# Side-chain replacements in a nanobody against an R3H domain-containing protein

The target was the single-stranded nucleic acid binding R3H domain-containing protein (spoIIIJ-associated protein) from Bacteria candidate phyla.

Target sequence: MKIQEYLEKLIKHLGVEDDFEIVLEETDDRLKIAITVPSSDVALLIGNHGETLEALELLTKLSFKDDFVGKRIMLDVNEYRAALENRLKEKAISMAQLVLETKEAQEMYGLNSYERFLVHSVLAEDESLSGIESVSEDRDEERVLVIKLKEA

Starting nanobody, numbered sequentially along the chain: QVQLQESGGGLVQAGGSLRLSCAASEHTFSLYLMGWFRQAPGKEREFVAAIFLENDSTYYADSVKGRFTISRDNAKRTQYLQMSSLKPEDTAVYYCAASDRFGDLYSSREYGYWGQGTQVTVSS

Computed backbone of the complex, before any changes:
């Protein structure tokens, strides 16, 4: 079964009946799959905190591993991953700058594991924030991301 | 299930170089992170380096930044830690680790797959 037919079948099974588009972009080391659905149907493919999207990506990777040898298959729906990354990047940098200015730690709540990873990675990659560290801490019912000054 | 095997440890003089390898038993496309931790005698296991498999972004502990380089070779399902300008303080058992979920890239608790470890000893 071709990958586009596979994805069309999955999308329909999740309840998206019409008006979706699949664009494939293949490079030497990546296969990027962009799915566009009506905004009213996006939640069917994204799920709570992107969990459905992660599951769809994994199933696609496993089903087509032999068809795209040496390539990492990557899946996104309505640019959800890019939009989430941009929002979290802006917030994390702003909070880190506030830590540098005030010398007081800042905390982010309500993030899932993917969102915490994005914040950690953004802060680690920004050279202007080299005095900042980030750590996730368990607090009762949730995991809190703490942005603070590195200890000397 | 992915199994990890380290190699390349040994004895090296201060200022020297060493390359560690970590081979995975199968394809790594269900993994998000691969990395290295180390543990010196009497100390806690500490983060050394990681690579994010989706885009090859790399992350390093401050103590090794500029001296160590993590990389990977998809064709061989292998990641490498190139260690340069080695110091006696780098003496430790080095562990290859991998995660099939997102989380703290610095915390060993977020890595579900571990190798057996390889000893690196840096003599002064």
């Amino acid at each position: 079964m071709k990958i586009q037919e596979y994805l069309e079948k999955l999308i329909k099974h999740l309840g998206v009946e019409d008006d979706f588009e699949i664009v494939l972009e293949e490079t030497d080391d990546r296969l990027k799959i962009a799915i566009t659905v009506p905004s009213s149907d996006v939640a069917l493919l994204i799920g709570n905190h992107g969990e459905t999207l992660e599951a769809l990506e994994l199933l696609t990777k496993l089903s087509f591993k032999d068809d795209f040898v040496g390539k990492r298959i990557m899946l996104d729906v309505n640019e959800y991953r890019a939009a989430l990354e941009n929002r979290l990047k802006e917030k994390a940098i702003s909070m880190a700058q506030l830590v540098l200015e005030t010398k007081e730690a800042q905390e982010m709540y309500g993030l899932n594991s993917y969102e915490r990873f994005l914040v950690h990675s953004v802060l680690a990659e920004d050279e202007s924030l080299s005095g900042i560290e980030s750590v996730s801490e368990d607090r009762d019912e949730e995991r809190v991301l703490v942005i603070k000054l590195k200890e000397a | 299930q992915v199994q990890l095997q380290e190699s390349g440890g040994g004895l090296v003089q201060a200022g020297g170089s060493l390359r560690l390898s970590c081979a995975a038993s199968e394809h790594t496309f269900s993994l998000y992170l691969m990395g290295w931790f180390r543990q010196a005698p009497g100390k806690e296991r500490e983060f050394v380096a990681a690579i994010f498999l989706e885009n090859d972004s790399t992350y390093y502990a401050d103590s090794v930044k500029g001296r160590f380089t993590i990389s990977r070779d998809n064709a061989k399902r292998t990641q490498y830690l190139q260690m340069s300008s080695l110091k006696p303080e780098d003496t430790a058992v080095y562990y290859c680790a991998a995660s099939d979920r997102f989380g703290d890239l610095y915390s060993s608790r977020e890595y579900g797959y571990w190798g057996q470890g390889t000893q690196v000893t840096v003599s002064s």

Every structure and binding outcome described here was computed, and none was measured in an experiment.

## Tyrosine in place of Leu105

Tyrosine in place of Leu105, in the binder's CDR3 loop, was predicted to benefit binding relative to the starting nanobody. Both side chains rested against Phe117 and His120 on a target helix, and an aromatic ring may have suited those two rings better than leucine did. Elsewhere, binder Tyr106 gained a hydrogen bond to the backbone of target Ser136, while binder Phe29 lost its packing against target Lys61. This variant became the parent sequence, the base for further replacements.

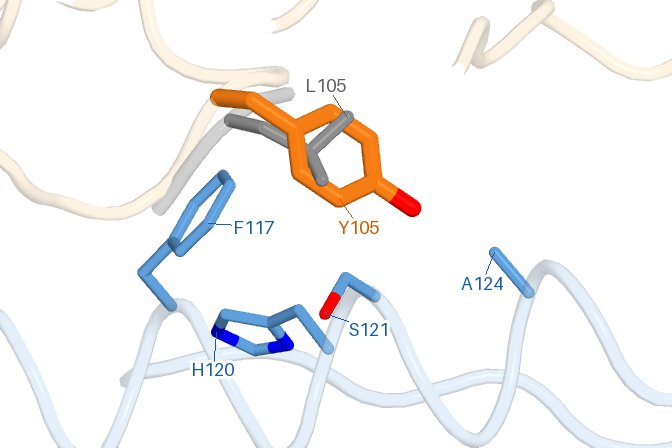
Tyrosine (orange) in place of binder Leu105 (gray), with target Phe117, His120, Ser121 and Ala124 in blue. Here and below, any dashes link polar atoms that lie close in one sampled model; the description keeps to bonds found in a majority of the models.

## Phenylalanine in place of Tyr106

With phenylalanine in place of Tyr106 in CDR3, the modelled complex appeared about as stable as that of the parent sequence. The ring still lay against target His120 and Val135, but the hydrogen bond to the target Ser136 backbone was gone. Other contacts shifted both ways: binder Glu54 gained a salt bridge to target Lys61, for example, while binder Asp104 lost one to target Arg116. The hydroxyl seemed dispensable, and the parent sequence stayed as it was.

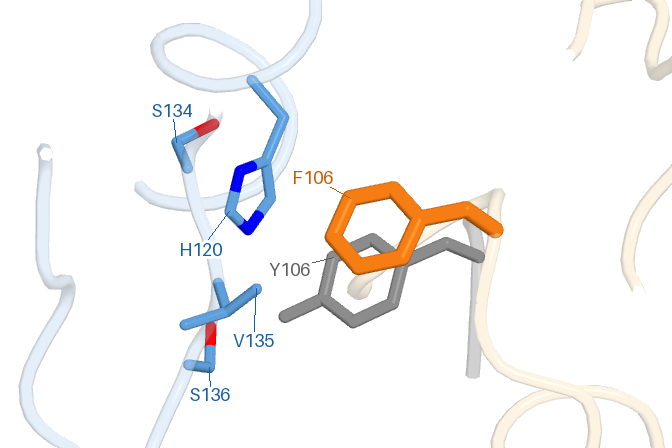
Phenylalanine in place of binder Tyr106, with target His120, Val135 and Ser136.

## Arginine in place of Ser57

With arginine in place of Ser57 in CDR2, the target was expected to be held far more weakly. The serine had formed a hydrogen bond with target Glu125. Arginine could in principle pair with that carboxylate, but the variant could not be placed reliably on the target, so its contacts offered no explanation. It was set aside.

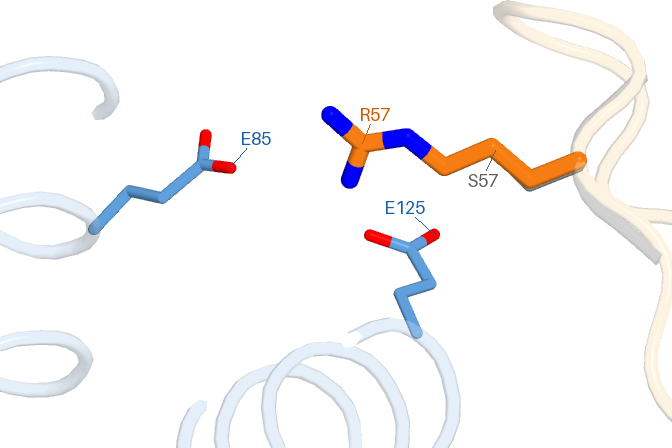
Arginine in place of binder Ser57, with target Glu85 and Glu125.

## Phenylalanine in place of Tyr59 and glutamate in place of Asp104

Taken together, phenylalanine in place of Tyr59 in CDR2 and glutamate in place of Asp104 in CDR3 were predicted to favor binding. The ring at binder position 59 gave up its hydrogen bond to target Glu125 and its contact with Ala124, stayed against Ser121 and Glu125, and now reached Phe117.

The glutamate, one methylene longer than aspartate, kept the salt bridges to target Arg116 and Arg143 and the hydrogen bond to Ser136. It lost a hydrogen bond to target His120 but added packing against Ser136. Better packing may have outweighed the lost hydrogen bonds, although neither replacement could be credited alone. Both entered the parent sequence.

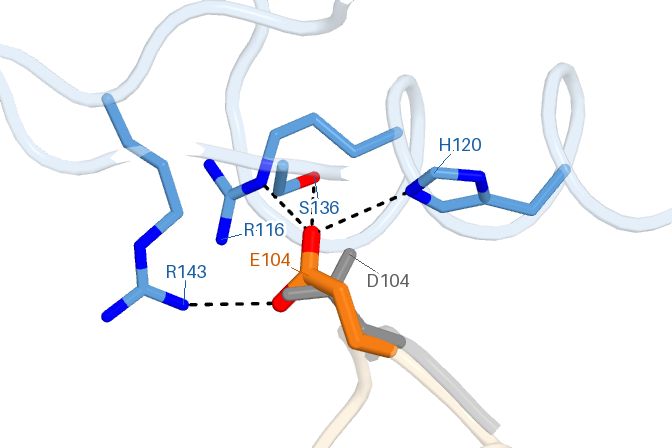
Glutamate in place of binder Asp104, with target Arg116, His120, Ser136 and Arg143.

## Tyrosine in place of Glu54 and leucine in place of Arg109

A variant with tyrosine in place of Glu54 in CDR2 and leucine in place of Arg109 in CDR3 was predicted to come out far behind the parent sequence. Binder Glu54 had contacted target Met74 and made a backbone hydrogen bond with Arg30, while binder Arg109 had formed a salt bridge with target Asp138. Each also sat near a like charge, target Glu57 and Arg143 respectively, but any relief of repulsion was apparently not enough. No dependable binding arrangement emerged, and both replacements were dropped.

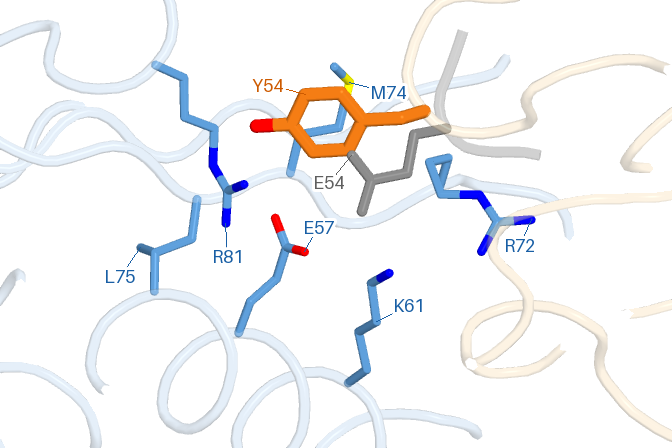
Tyrosine in place of binder Glu54, with target Glu57, Lys61, Arg72 and Met74.

## Valine in place of Tyr106

Valine in place of Tyr106 in CDR3 was predicted to be strongly detrimental to binding. The tyrosine had lain against target His120 and bonded to the Ser136 backbone, whereas the variant's position on the target was uncertain. Since phenylalanine had been tolerated, the likelier cause was loss of the ring, whose reach a short, branched valine cannot match. The parent sequence kept tyrosine.

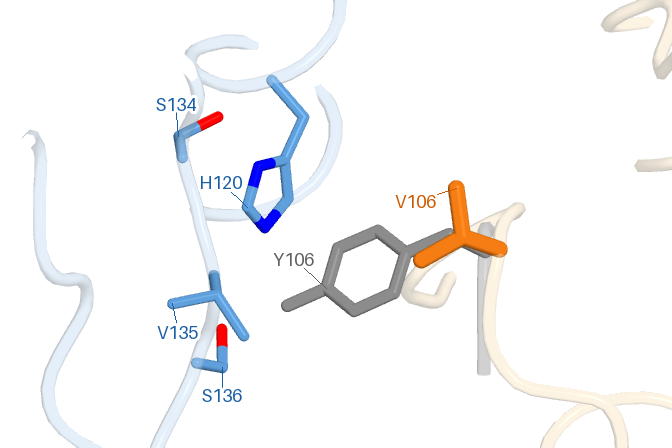
Valine in place of binder Tyr106, with target His120, Val135 and Ser136.

## Phenylalanine in place of Leu33 and arginine in place of Phe59

Carrying phenylalanine in place of Leu33 in CDR1 and arginine in place of Phe59 in CDR2, the computed complex appeared much less stable than that of the parent sequence. Both original residues had touched target Phe117. Extra bulk at one position or a charge at the other may have disrupted this hydrophobic cluster, but there was no trustworthy structure to show which. Neither was kept.

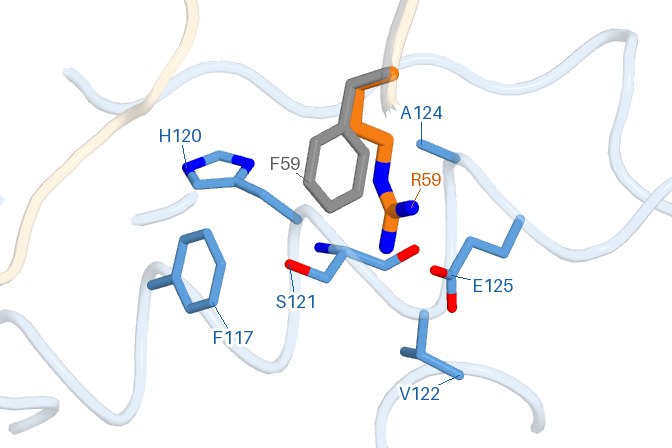
Arginine in place of binder Phe59, overlaid on the parent sequence's pose, with target Phe117, Ser121 and Glu125.

## Leucine in place of Asp56

With leucine in place of Asp56 in CDR2, the nanobody was expected to hold the target much more weakly. The aspartate had formed a salt bridge with target Arg30, despite lying near the like charge of Asp29. Leucine cannot make that ion pair, which may be why no convincing complex was found. The replacement was discarded.

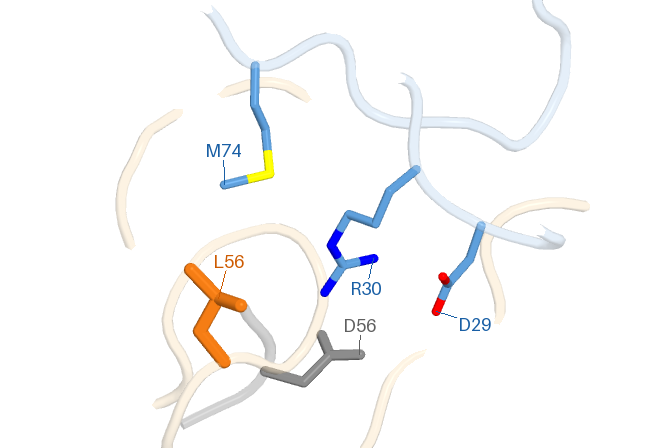
Leucine in place of binder Asp56, overlaid on the parent sequence's pose, with target Asp29, Arg30 and Met74.

## Leucine in place of Phe59

On its own, leucine in place of Phe59 in CDR2 was predicted to disfavor binding heavily. The ring had spanned target Phe117, Ser121 and Glu125, on successive turns of a helix, and the variant had no well-defined placement. Hydrophobicity alone seemed insufficient here, suggesting a need for a broad aromatic face. Phenylalanine stayed.

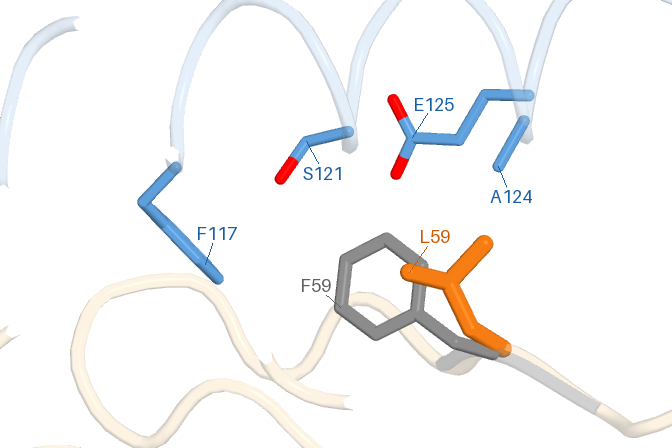
Leucine in place of binder Phe59, overlaid on the parent sequence's pose, with target Phe117, Ser121 and Glu125.

## Serine in place of Asp56

Serine in place of Asp56 in CDR2 was expected to fall far behind the parent sequence. Serine is small and polar, yet it too left the binding geometry unresolved. Like leucine, it lacks the charge to pair with target Arg30, which strengthened the inference that this salt bridge mattered. Aspartate was retained.

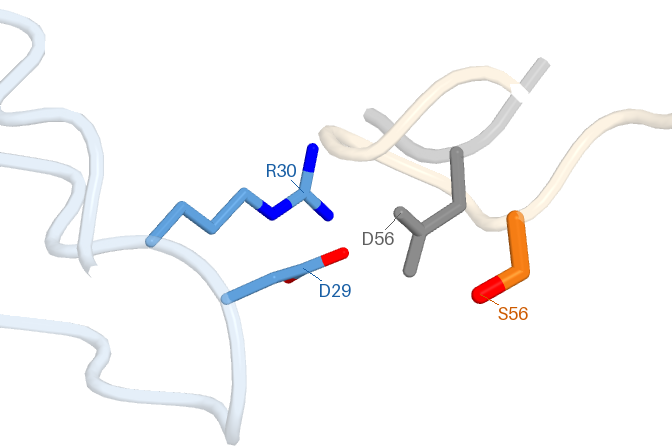
Serine in place of binder Asp56, with target Asp29 and Arg30.

## Arginine in place of Phe52 and glycine in place of Glu110

Arginine in place of Phe52 in CDR2, with glycine in place of Glu110 in CDR3, was predicted to be highly detrimental relative to the parent sequence. The phenylalanine had leaned on target Phe117, and the glutamate had paired with target Arg143. The new contacts could not be established. A charge in the hydrophobic cluster, the missing salt bridge or a floppier loop could each have contributed, and neither replacement was adopted.

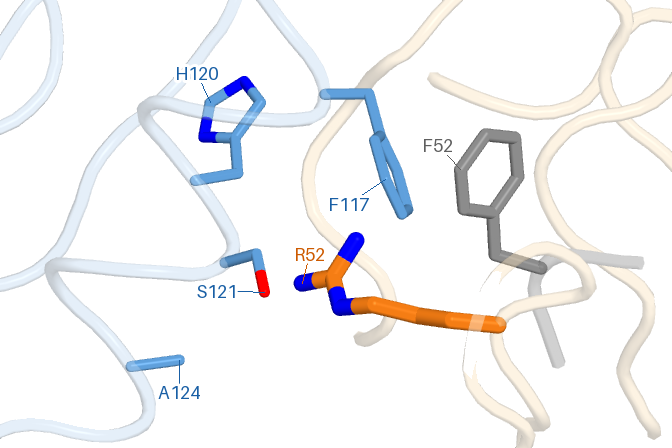
Arginine in place of binder Phe52, with target Phe117, His120 and Ser121.

## Tryptophan in place of Tyr105 and serine in place of Arg109

With tryptophan in place of Tyr105 and serine in place of Arg109, both in CDR3, the modelled complex appeared less stable than that of the parent sequence. Tryptophan stayed against target Phe117 but exchanged His120 for Ala124. Serine lost the salt bridge to target Asp138 and found no lasting partner. Gains elsewhere, including binder Phe29 against target Lys61 and Leu62, apparently did not compensate. Either replacement could have been responsible, and both were left out.

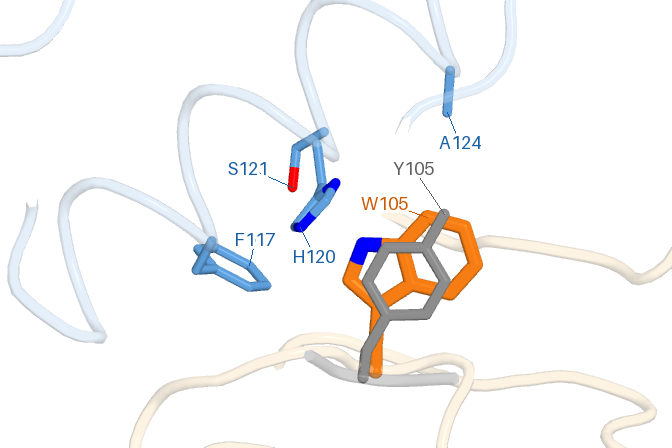
Tryptophan in place of binder Tyr105, with target Phe117, His120 and Ala124.

## Threonine in place of Ser30

With threonine in place of Ser30 in CDR1, the target was predicted to be held more tightly. Serine had only grazed target Leu58, while threonine brushed both Leu58 and Leu62. The added methyl group may have suited these nonpolar neighbors, though such light contacts hardly explained the gain. Threonine joined the parent sequence.

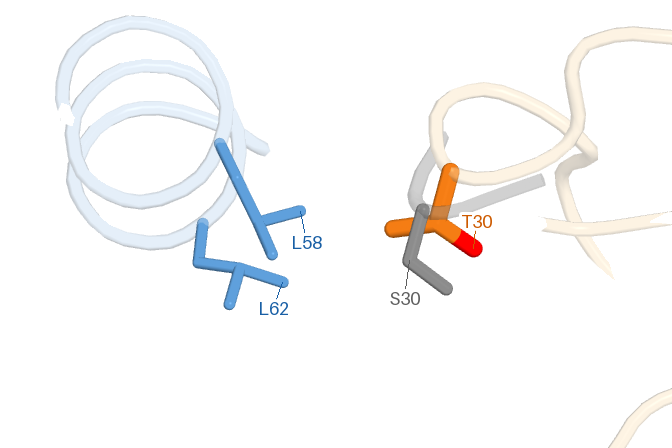
Threonine in place of binder Ser30, with target Leu58 and Leu62.

## Arginine in place of Ser57 and phenylalanine in place of Tyr106

As a pair, arginine in place of Ser57 in CDR2 and phenylalanine in place of Tyr106 in CDR3 were computed to favor binding. Where serine had made a hydrogen bond to target Glu125, arginine formed salt bridges with Glu85 and Glu125. Phenylalanine remained against target His120 without the bond to Ser136. Binder Gly103 gained a backbone hydrogen bond with target Ser113, while binder Phe59 and Glu110 lost contact with target Glu125 and Arg143, respectively.

On an earlier parent sequence, this arginine had fared very badly and this phenylalanine had been neutral. The binder had since acquired Thr30, Phe59 and Glu104, so either that background or the pairing may have made the difference. Both replacements were carried forward.

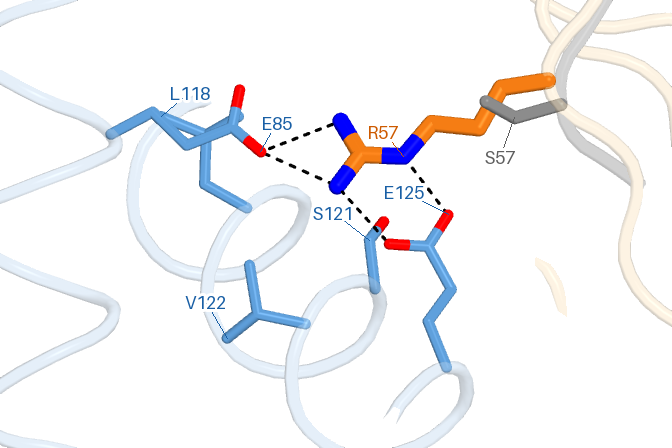
Arginine in place of binder Ser57, with target Glu85, Ser121 and Glu125.

## Aspartate in place of Leu53 and lysine in place of Arg109

A variant with aspartate in place of Leu53 in CDR2 and lysine in place of Arg109 in CDR3 was expected to trail the parent sequence. Aspartate gained a salt bridge to target Arg72, and the position's backbone hydrogen bond moved from target Arg72 to Arg30. Lysine, though still positive, did not maintain the salt bridge to target Asp138. That loss may have outweighed the new ion pair, but the effects were not separated. Neither replacement was kept.

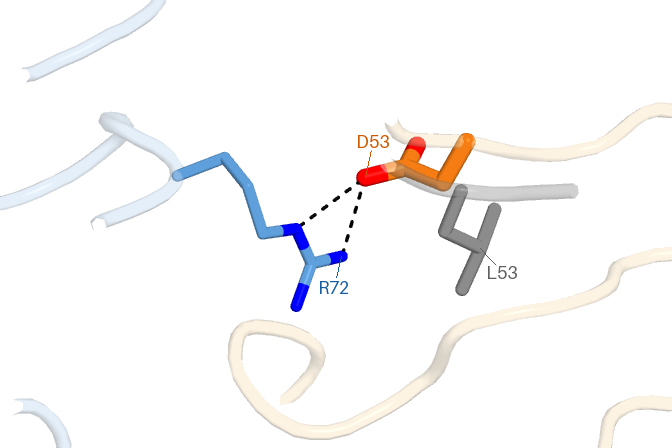
Aspartate in place of binder Leu53, with target Arg72.

## Lysine in place of Tyr32 and aspartate in place of Ser107

Lysine in place of Tyr32 in CDR1, with aspartate in place of Ser107 in CDR3, was predicted to be roughly neutral for binding. The tyrosine had only skimmed target Glu57 and Lys61, and the new lysine sat near the like charge of the latter. Binder position 107 had no persistent partner either way. Binder Phe59 and Glu110 regained their contacts with target Glu125 and Arg143, perhaps offsetting any repulsion. The parent sequence was unchanged.

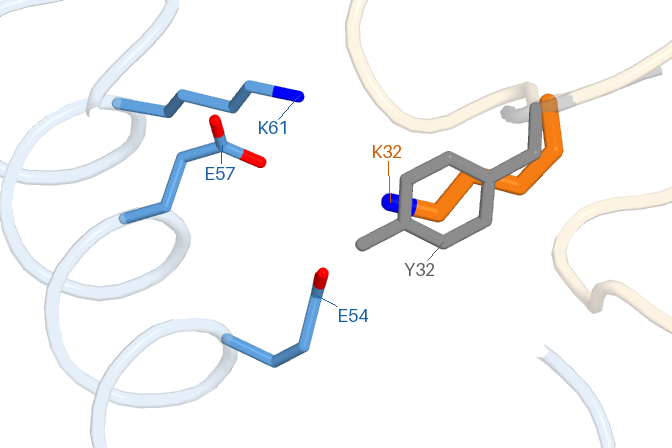
Lysine in place of binder Tyr32, with target Glu54, Glu57 and Lys61.

## The final design and what the predictions favored

The best design carried Thr30, Arg57, Phe59, Glu104, Tyr105 and Phe106. It was predicted to bind far better than the starting nanobody, with a confidently modelled interface.

Final sequence: QVQLQESGGGLVQAGGSLRLSCAASEHTFTLYLMGWFRQAPGKEREFVAAIFLENDRTFYADSVKGRFTISRDNAKRTQYLQMSSLKPEDTAVYYCAASDRFGEYFSSREYGYWGQGTQVTVSS

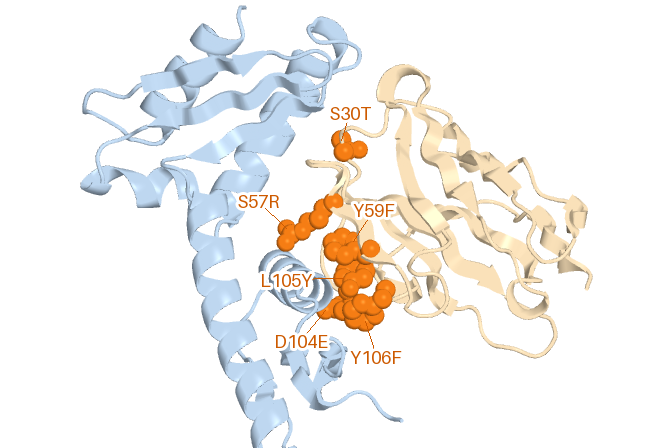
The whole final complex, with the target pale blue, the binder pale orange and side chains that differ from the start as orange spheres.

The predictions favored a largely aromatic surface around target Phe117 and His120, supplied by binder Leu33, Phe52, Phe59, Phe102, Tyr105 and Phe106. Six-membered rings suited binder positions 59, 105 and 106, and threonine was preferred to serine at position 30.

Around that core, they favored complementary charges: binder Asp56 for target Arg30, binder Glu104 for target Arg116 and Arg143, and binder Arg109 for target Asp138. Every variant lacking Arg109 fared worse, though each carried a second replacement. Binder Arg57 suited target Glu85 and Glu125, but only in the later background alongside Phe106.

The clearest changes to avoid in the binder were removing the charge at position 56 and trading the ring at 59 or 106 for a smaller aliphatic side chain. On the weaker evidence of paired replacements, the predictions also argued against putting arginine into the hydrophobic cluster at position 52 or 59.